User: A phenylalanine on a strand of the target sits amid a hydrophobic patch, with helices nearby. The target is an HU family DNA-binding protein from Acetobacteraceae, and the design is a 63-residue minibinder.

Target: MSKAFIAAVIQDSIDCTGVAANQAASDLMEAIIKELKREGGFTLPSFGTFTVKKTKARKALNPRTGEPVKVKAGKTVRFKASPNLKKAV

Starting binder: MSKKEAIEKFAETFLRTSAELSEEIKELRKKGKSEKEKEKLERRIEKFFEEAAEFFEEILENQ

Folding the sequences together gives this model.
Amino acid sequence: MSKAFIAAVIQDSIDCTGVAANQAASDLMEAIIKELKREGGFTLPSFGTFTVKKTKARKALNPRTGEPVKVKAGKTVRFKASPNLKKAV
Amino acid sequence: MSKKEAIEKFAETFLRTSAELSEEIKELRKKGKSEKEKEKLERRIEKFFEEAAEFFEEILENQ
Repeated sequence: MSKAFIAAVIQDSIDCTGVAANQAASDLMEAIIKELKREGGFTLPSFGTFTVKKTKARKALNPRTGEPVKVKAGKTVRFKASPNLKKAV
Repeated sequence: MSKKEAIEKFAETFLRTSAELSEEIKELRKKGKSEKEKEKLERRIEKFFEEAAEFFEEILENQ
């Protein structure tokens, strides 16, 4: 997605009130979630970047029974602020 | 709460907080507030997005 689209949605949503603003915010959240699923990251120009990190699957033993169990791979999401955040303030 | 309901609730909170921060940014730019006040607002914005990242993580884990 171009940075112009991202900036326009955030700025318009922030300055917009009422029912239209609520719908825009919901659409934005869904769009960000879809992009994180597809690309593993999402950047807000001048603010920062969301990054999806995968945790490794691993094997462990059940300490009670000694039986092997698999710990599933998972995902974490981190936000790293841009050095340019000062320009947005 | 369902995933859809959680997204909708978060979107409402996101919109309200974003509007508050937008007004604070406009006031800061208009009045020429101190560097300390700019840094405080910068940290609030950063924390706001860190909380959003935690929400996205929860949604992705629950697929």

How do they fit together?

Reply: That residue is the target's F47, which meets I45 and F49 on the binder's second helix. Farther along that helix, F56 nestles among the target's M29, I32, I33, L36, F50 and V77. The binder's first helix lies across the target's A21, A25 and M29. Every structure and binding outcome here is computed, not measured.

User: Call the best design so far the parent, with every swap made in the binder. What does R29L/L41I/E42K do?

Reply: This variant is predicted to bind far worse. In the parent, R29 hydrogen-bonds to the backbone of target A88, L41 touches target V89, and E42 lies against target L85, K86 and V89. A lysine beside K86 could be repelled, but the variant has no reliable pose in which to check that.

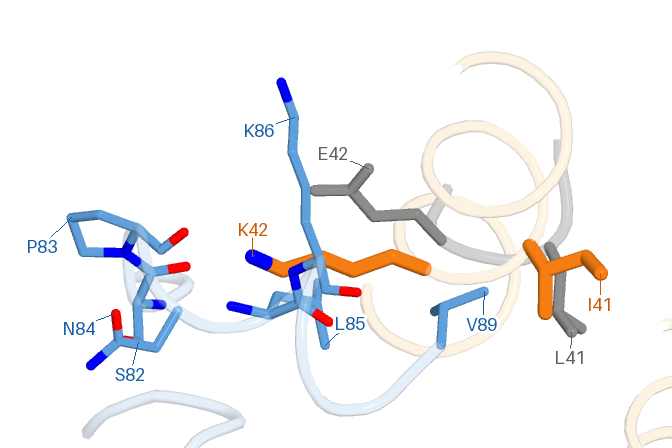
E42K and L41I are laid onto the parent's pose near target L85, K86 and V89, with old side chains gray, new ones orange and target residues blue. Each close-up shows one of several predicted models, with close polar atoms joined by dashes; only those that persist from model to model count as bonds in the text.

User: What about R29I/L41A/A53I?

Reply: Computed binding goes down sharply, and the binder's placement becomes uncertain. The parent's small A53 fits against target F50, V77, R78 and F79, where a branched isoleucine may lack room. Losing the arginine and shortening L41 could also contribute.

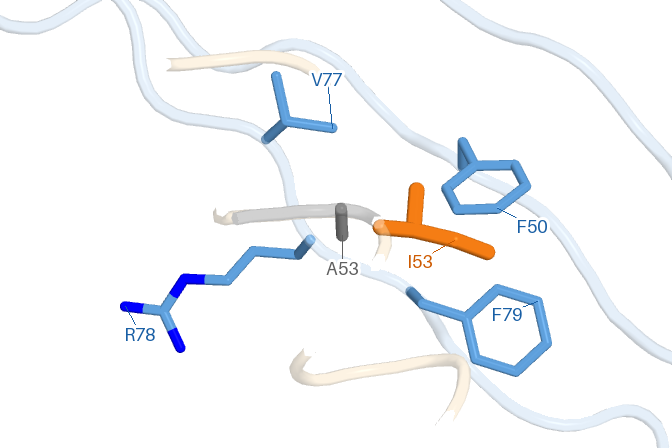
A53I is overlaid on the parent's pose beside target F50, V77, R78 and F79.

User: And E8R/S18T?

Reply: The pair is predicted to be helpful, and this variant becomes the parent. On the first helix, S18 has no steady partner, whereas T18, with its extra methyl group, reaches target F47. Binder L21 and I25 join it there, while position 8 only grazes target S26 before and after. Better cover for F47 plausibly outweighs the lost contacts, including binder R29's hydrogen bond.

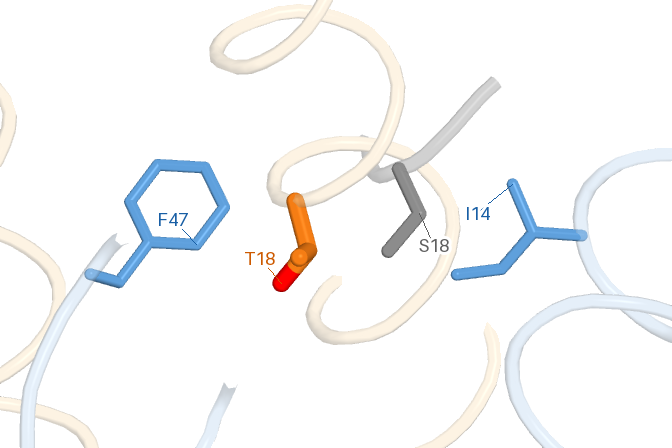
S18T is shown with target I14 and F47.

User: How does I7F/L15R/T18E fare?

Reply: It is strongly disfavored by the calculation, with no dependable pose. In the parent, I7 touches target M29, E30 and I33, L15 meets target A25 and L28, and T18 rests on target F47. Two charges on largely nonpolar surfaces are probably costly, and the new ring may crowd its neighbors.

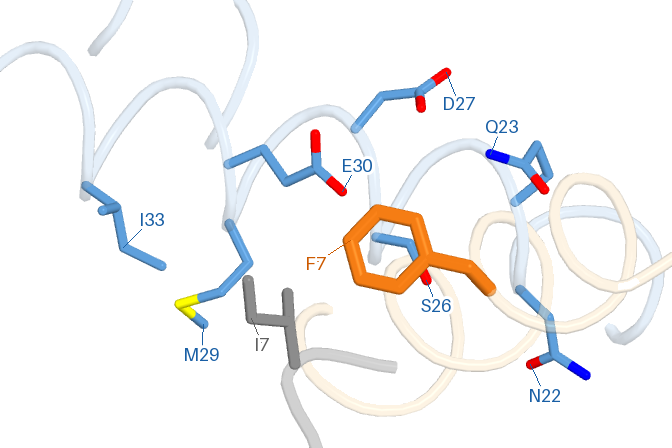
I7F is laid onto the parent's pose near target S26, M29, E30 and I33.

User: What happens with E12Q/K38E/F56M?

Reply: Predicted affinity decreases greatly, and no trustworthy complex emerges. A flexible methionine may fill the target's hydrophobic pocket less well than the flat ring of binder F56. However, K38E also reverses a charge beside V89, the target's last residue. Binder E12 only brushes the target in the parent.

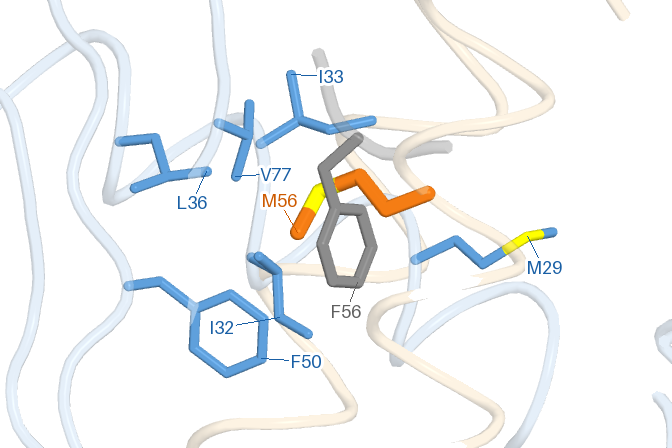
F56M is shown among target M29, I32, I33, L36, F50 and V77.

User: What of F10L/S22N/I45V?

Reply: These swaps are predicted to be very harmful. The parent's F10 touches target M29, its S22 and I45 touch target F47, and I45 also reaches target L85. Shrinking two hydrophobic side chains may loosen that fit, though the new pose is too uncertain to tell.

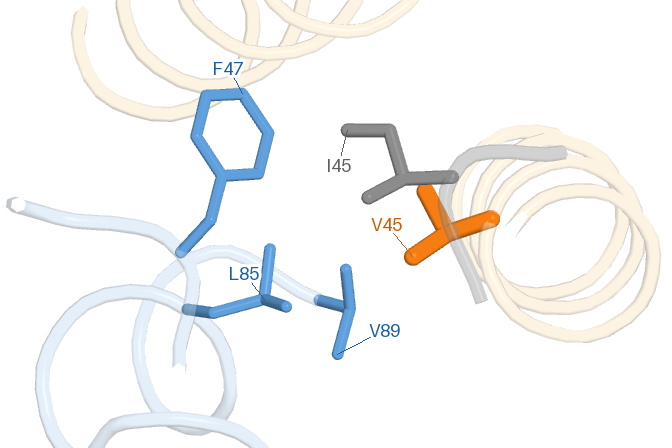
I45V appears beside target F47, L85 and V89.

User: And F14L/E57H/E61P?

Reply: Computed binding goes down steeply, leaving no clear pose. In the parent, F14 contacts target M29 and F50, and E57 hydrogen-bonds to the backbone of target V77. The swaps may disturb both interactions, while proline, lacking a backbone NH, could fray the end of the second helix.

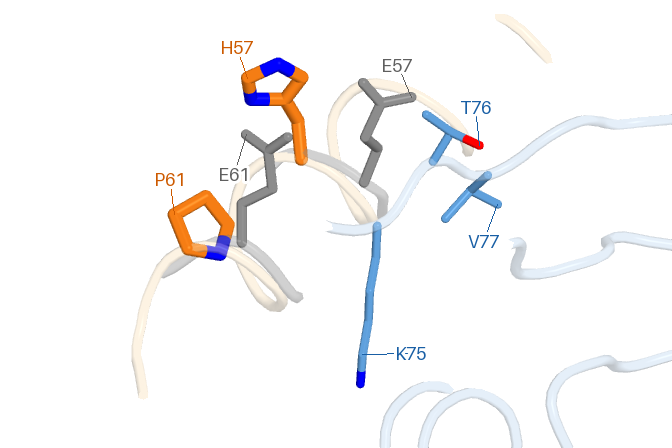
E57H and E61P are overlaid on the parent's pose along target K75, T76 and V77.

User: What does A11G/I59V/E61N do?

Reply: Predicted affinity increases, so all three swaps carry forward. Where E61 only skims target K75, N61 hydrogen-bonds to its backbone, a natural partner for an amide. V59 keeps the contact with target I33, while G11 largely withdraws from target A25 and M29. Binder I7 and L28 also lose contacts. The new bond may explain the gain, but it is not tested alone.

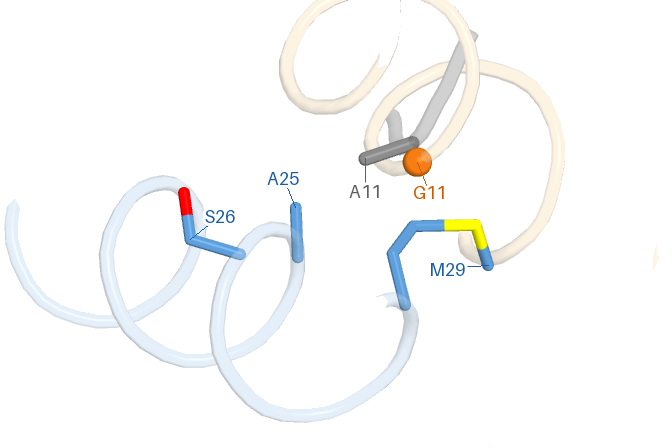
A11G is shown facing target A25, S26 and M29.

User: How about A19M/F56L/N61W?

Reply: This variant is predicted to bind much worse and cannot be placed reliably. Leucine offers less surface than F56 to the pocket around target I32 and F50, and tryptophan replaces the asparagine bonded to target K75. Either could matter, as could added bulk at binder position 19, near target I14.

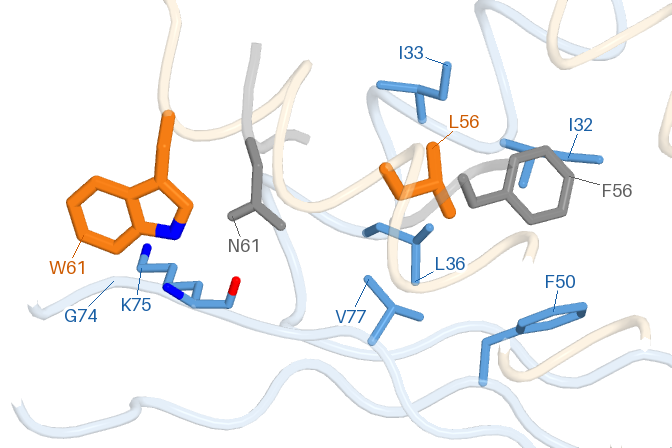
F56L and N61W are shown with target I32, L36, F50, K75 and V77.

User: And E23R/E42L/E57Q?

Reply: The calculation favors this variant, which becomes the parent. E42 touches target V89, whereas L42 lies against target L85 and K86, where a leucine and a lysine's carbon chain plausibly suit a nonpolar partner. Q57 preserves the hydrogen bond to the backbone of target V77, so that bond needs no charge. Position 23 has no lasting contact either way.

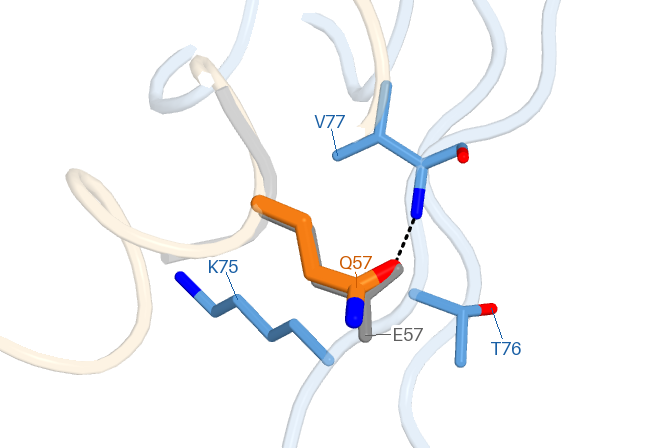
E57Q is shown along target K75, T76 and V77.

User: What comes of I7P/L42A?

Reply: Predicted affinity decreases sharply. A42 still touches target L85 but no longer reaches K86, and P7 keeps little of I7's contact with target M29. Binder T18 and L21 also leave target F47, perhaps because proline distorts the first helix. Gains elsewhere, including a salt bridge from binder E39 to target K86, do not compensate.

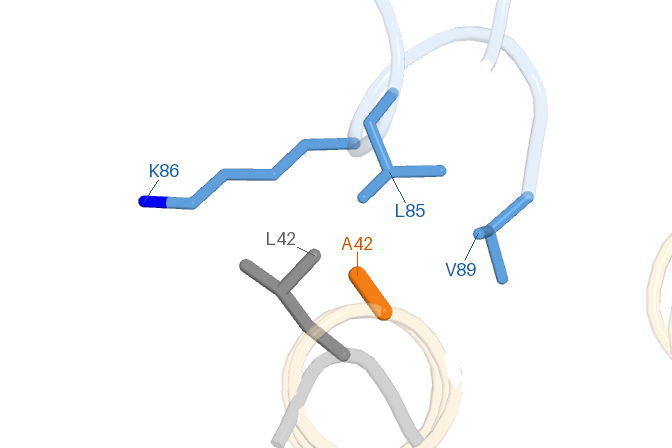
L42A appears with target L85, K86 and V89.

User: What about K38F/A53R/Q63K?

Reply: The combination is predicted to be very harmful. R53 gains a hydrogen bond to the backbone of target V77 but gives up alanine's contact with target F50, and the binder shifts, suggesting that a long side chain fits poorly here. K63 loses Q63's hydrogen bond to target K37, possibly through charge repulsion. F38 does add a contact with target A88.

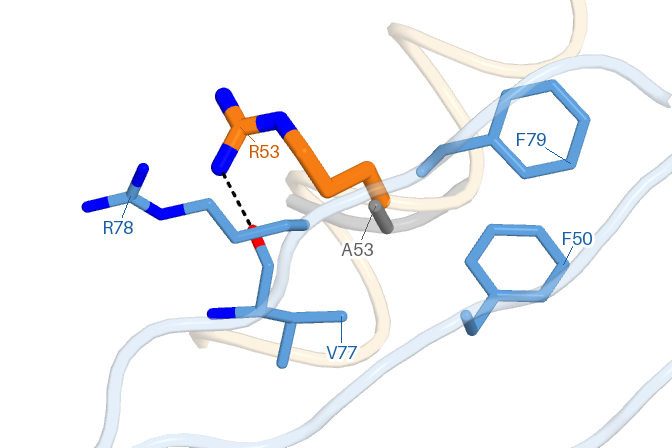
A53R is shown beside target F50, V77, R78 and F79.

User: How does G11V/R29L/Q57N come out?

Reply: Computed binding goes far down, with no credible pose. Asparagine may be too short to reach the backbone of target V77 as Q57 does. Valine could also crowd target A25 and M29, which G11 hardly touches, and R29L alters the binder's contact point with target A88.

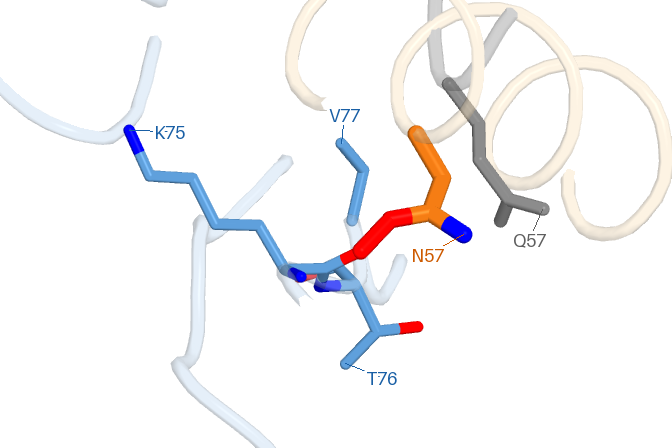
Q57N is shown next to target K75, T76 and V77.

User: And E12L/L15I/K38R?

Reply: This variant is predicted to bind better and takes over as parent. L12 covers target A21 as well as A25, small nonpolar residues that should suit leucine better than glutamate. I15 keeps target A24, A25 and L28 but drops I10. R38 adds a hydrogen bond to the backbone of target V89, and binder K33 gains one to the backbone of target K87. Both regions may contribute.

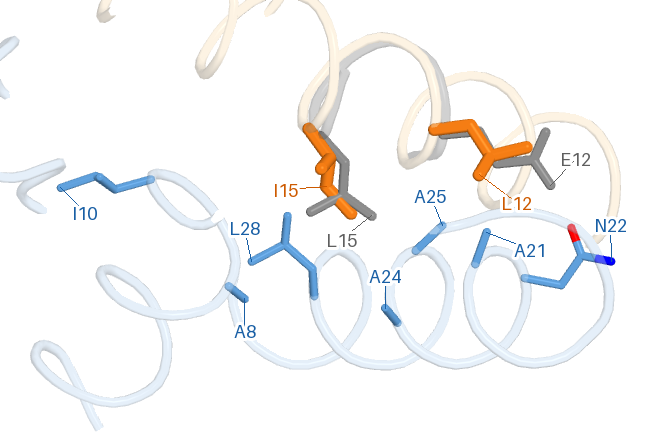
L15I and E12L are shown with target I10, A21, A24, A25 and L28.

User: What does R38V/F49W do?

Reply: It is heavily disfavored by the calculation, and its pose is unresolved. Valine cannot replace arginine's side chain as a hydrogen-bond donor near target V89. The parent's F49 is already surrounded by target L44, F47, F50 and F79, so tryptophan may be too large.

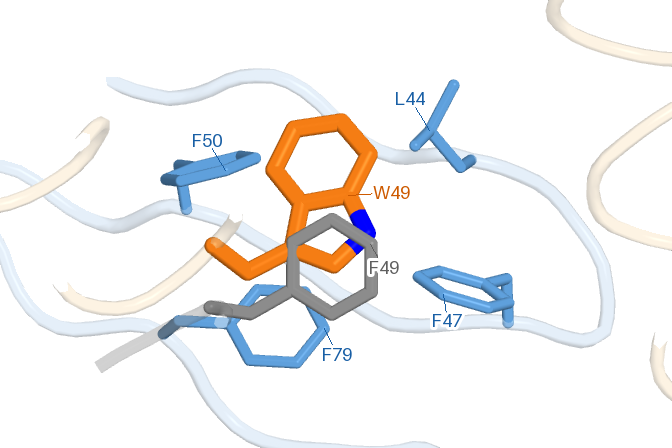
F49W is shown among target L44, F47, F50 and F79.

User: How about R23T/R38K/F56Y?

Reply: Predicted affinity decreases by a wide margin. Y56 stays in the pocket but loses target I33, and its hydroxyl may be unwelcome in such nonpolar surroundings. K38 touches target V89 without arginine's hydrogen bond, and the bonds from binder R8 to target N22 and binder K33 to target K87 vanish too. Position 23 still has no steady partner.

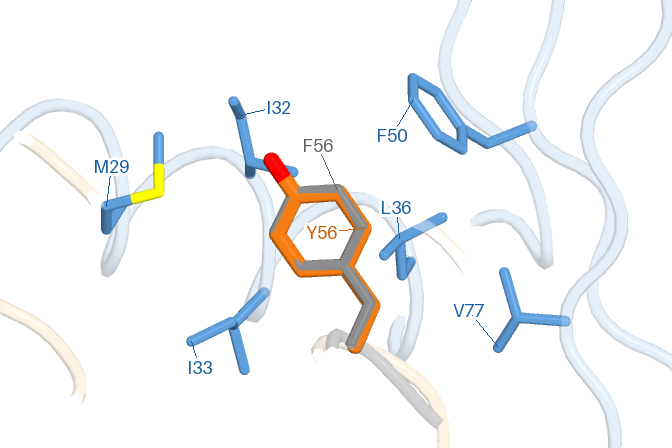
F56Y appears among target M29, I32, I33, L36, F50 and V77.

User: And E46M/V59E/Q63D?

Reply: Computed binding goes down. M46 settles against target F79 and A81, where E46 makes little contact, but D63 loses the hydrogen bond to target K37. E59 puts a charge against target I33, which binder F56 no longer touches. Those costs seem to outweigh the new packing.

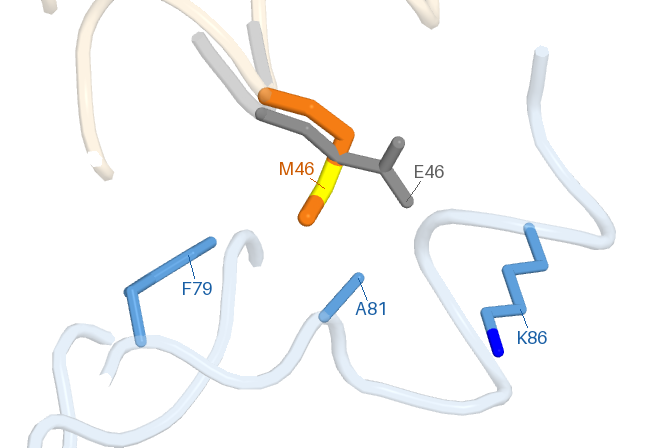
E46M is shown near target F79, A81 and K86.

User: What happens with T13K/K26E?

Reply: The pair is predicted to be harmless, with binding about the same, and the parent stays. Neither first-helix position has a steady target contact before or after, which probably explains why changing their charges matters so little.

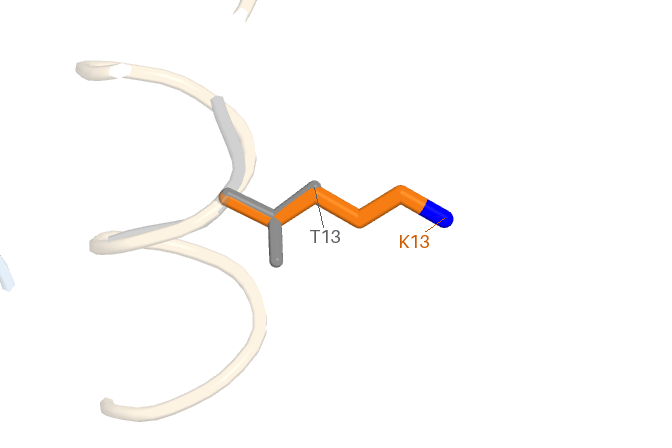
T13K is shown with no target residue close enough to draw.

User: Which design is best overall?

Reply: It carries E8R/A11G/E12L/L15I/S18T/E23R/K38R/E42L/E57Q/I59V/E61N and is predicted to bind far better than the start, with a confidently modelled interface.

Final binder: MSKKEAIRKFGLTFIRTTAELSREIKELRKKGKSEKEREKLLRRIEKFFEEAAEFFQEVLNNQ

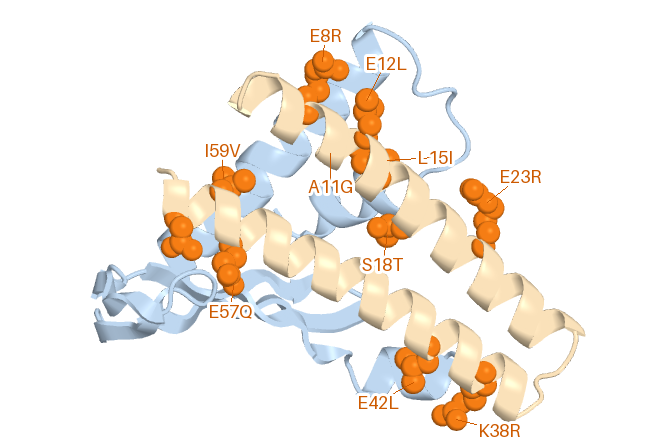
The whole final complex shows the target in pale blue and the binder in pale orange, with side chains that differ from the start as orange spheres.

User: What does this target want from a binder?

Reply: The predictions favor a broad hydrophobic core with hydrogen bonds around its edges, although swaps always come in groups, so each position's role is an inference.

At the center, they favor phenylalanine at binder 49, against the target's aromatic cluster, and at binder 56, in the pocket by target I32 and F50, with a small alanine between them at 53. Binder T18, L21, I25 and I45 cover target F47. Nonpolar binder L12, F14 and I15 follow the target helix from A21 to I32, while binder L42 meets target L85 and K86.

At the edges, they favor side chains that can bond to the target's backbone: amides at binder 57 and 61 for V77 and K75, and long basic residues at binder 29, 33 and 38 for K87 through V89. Binder Q63 adds a hydrogen bond to target K37.

They disfavor variants that replace either central phenylalanine, enlarge binder 53, put prolines in the helices, add charges on the hydrophobic face or strip away the edge hydrogen bonds.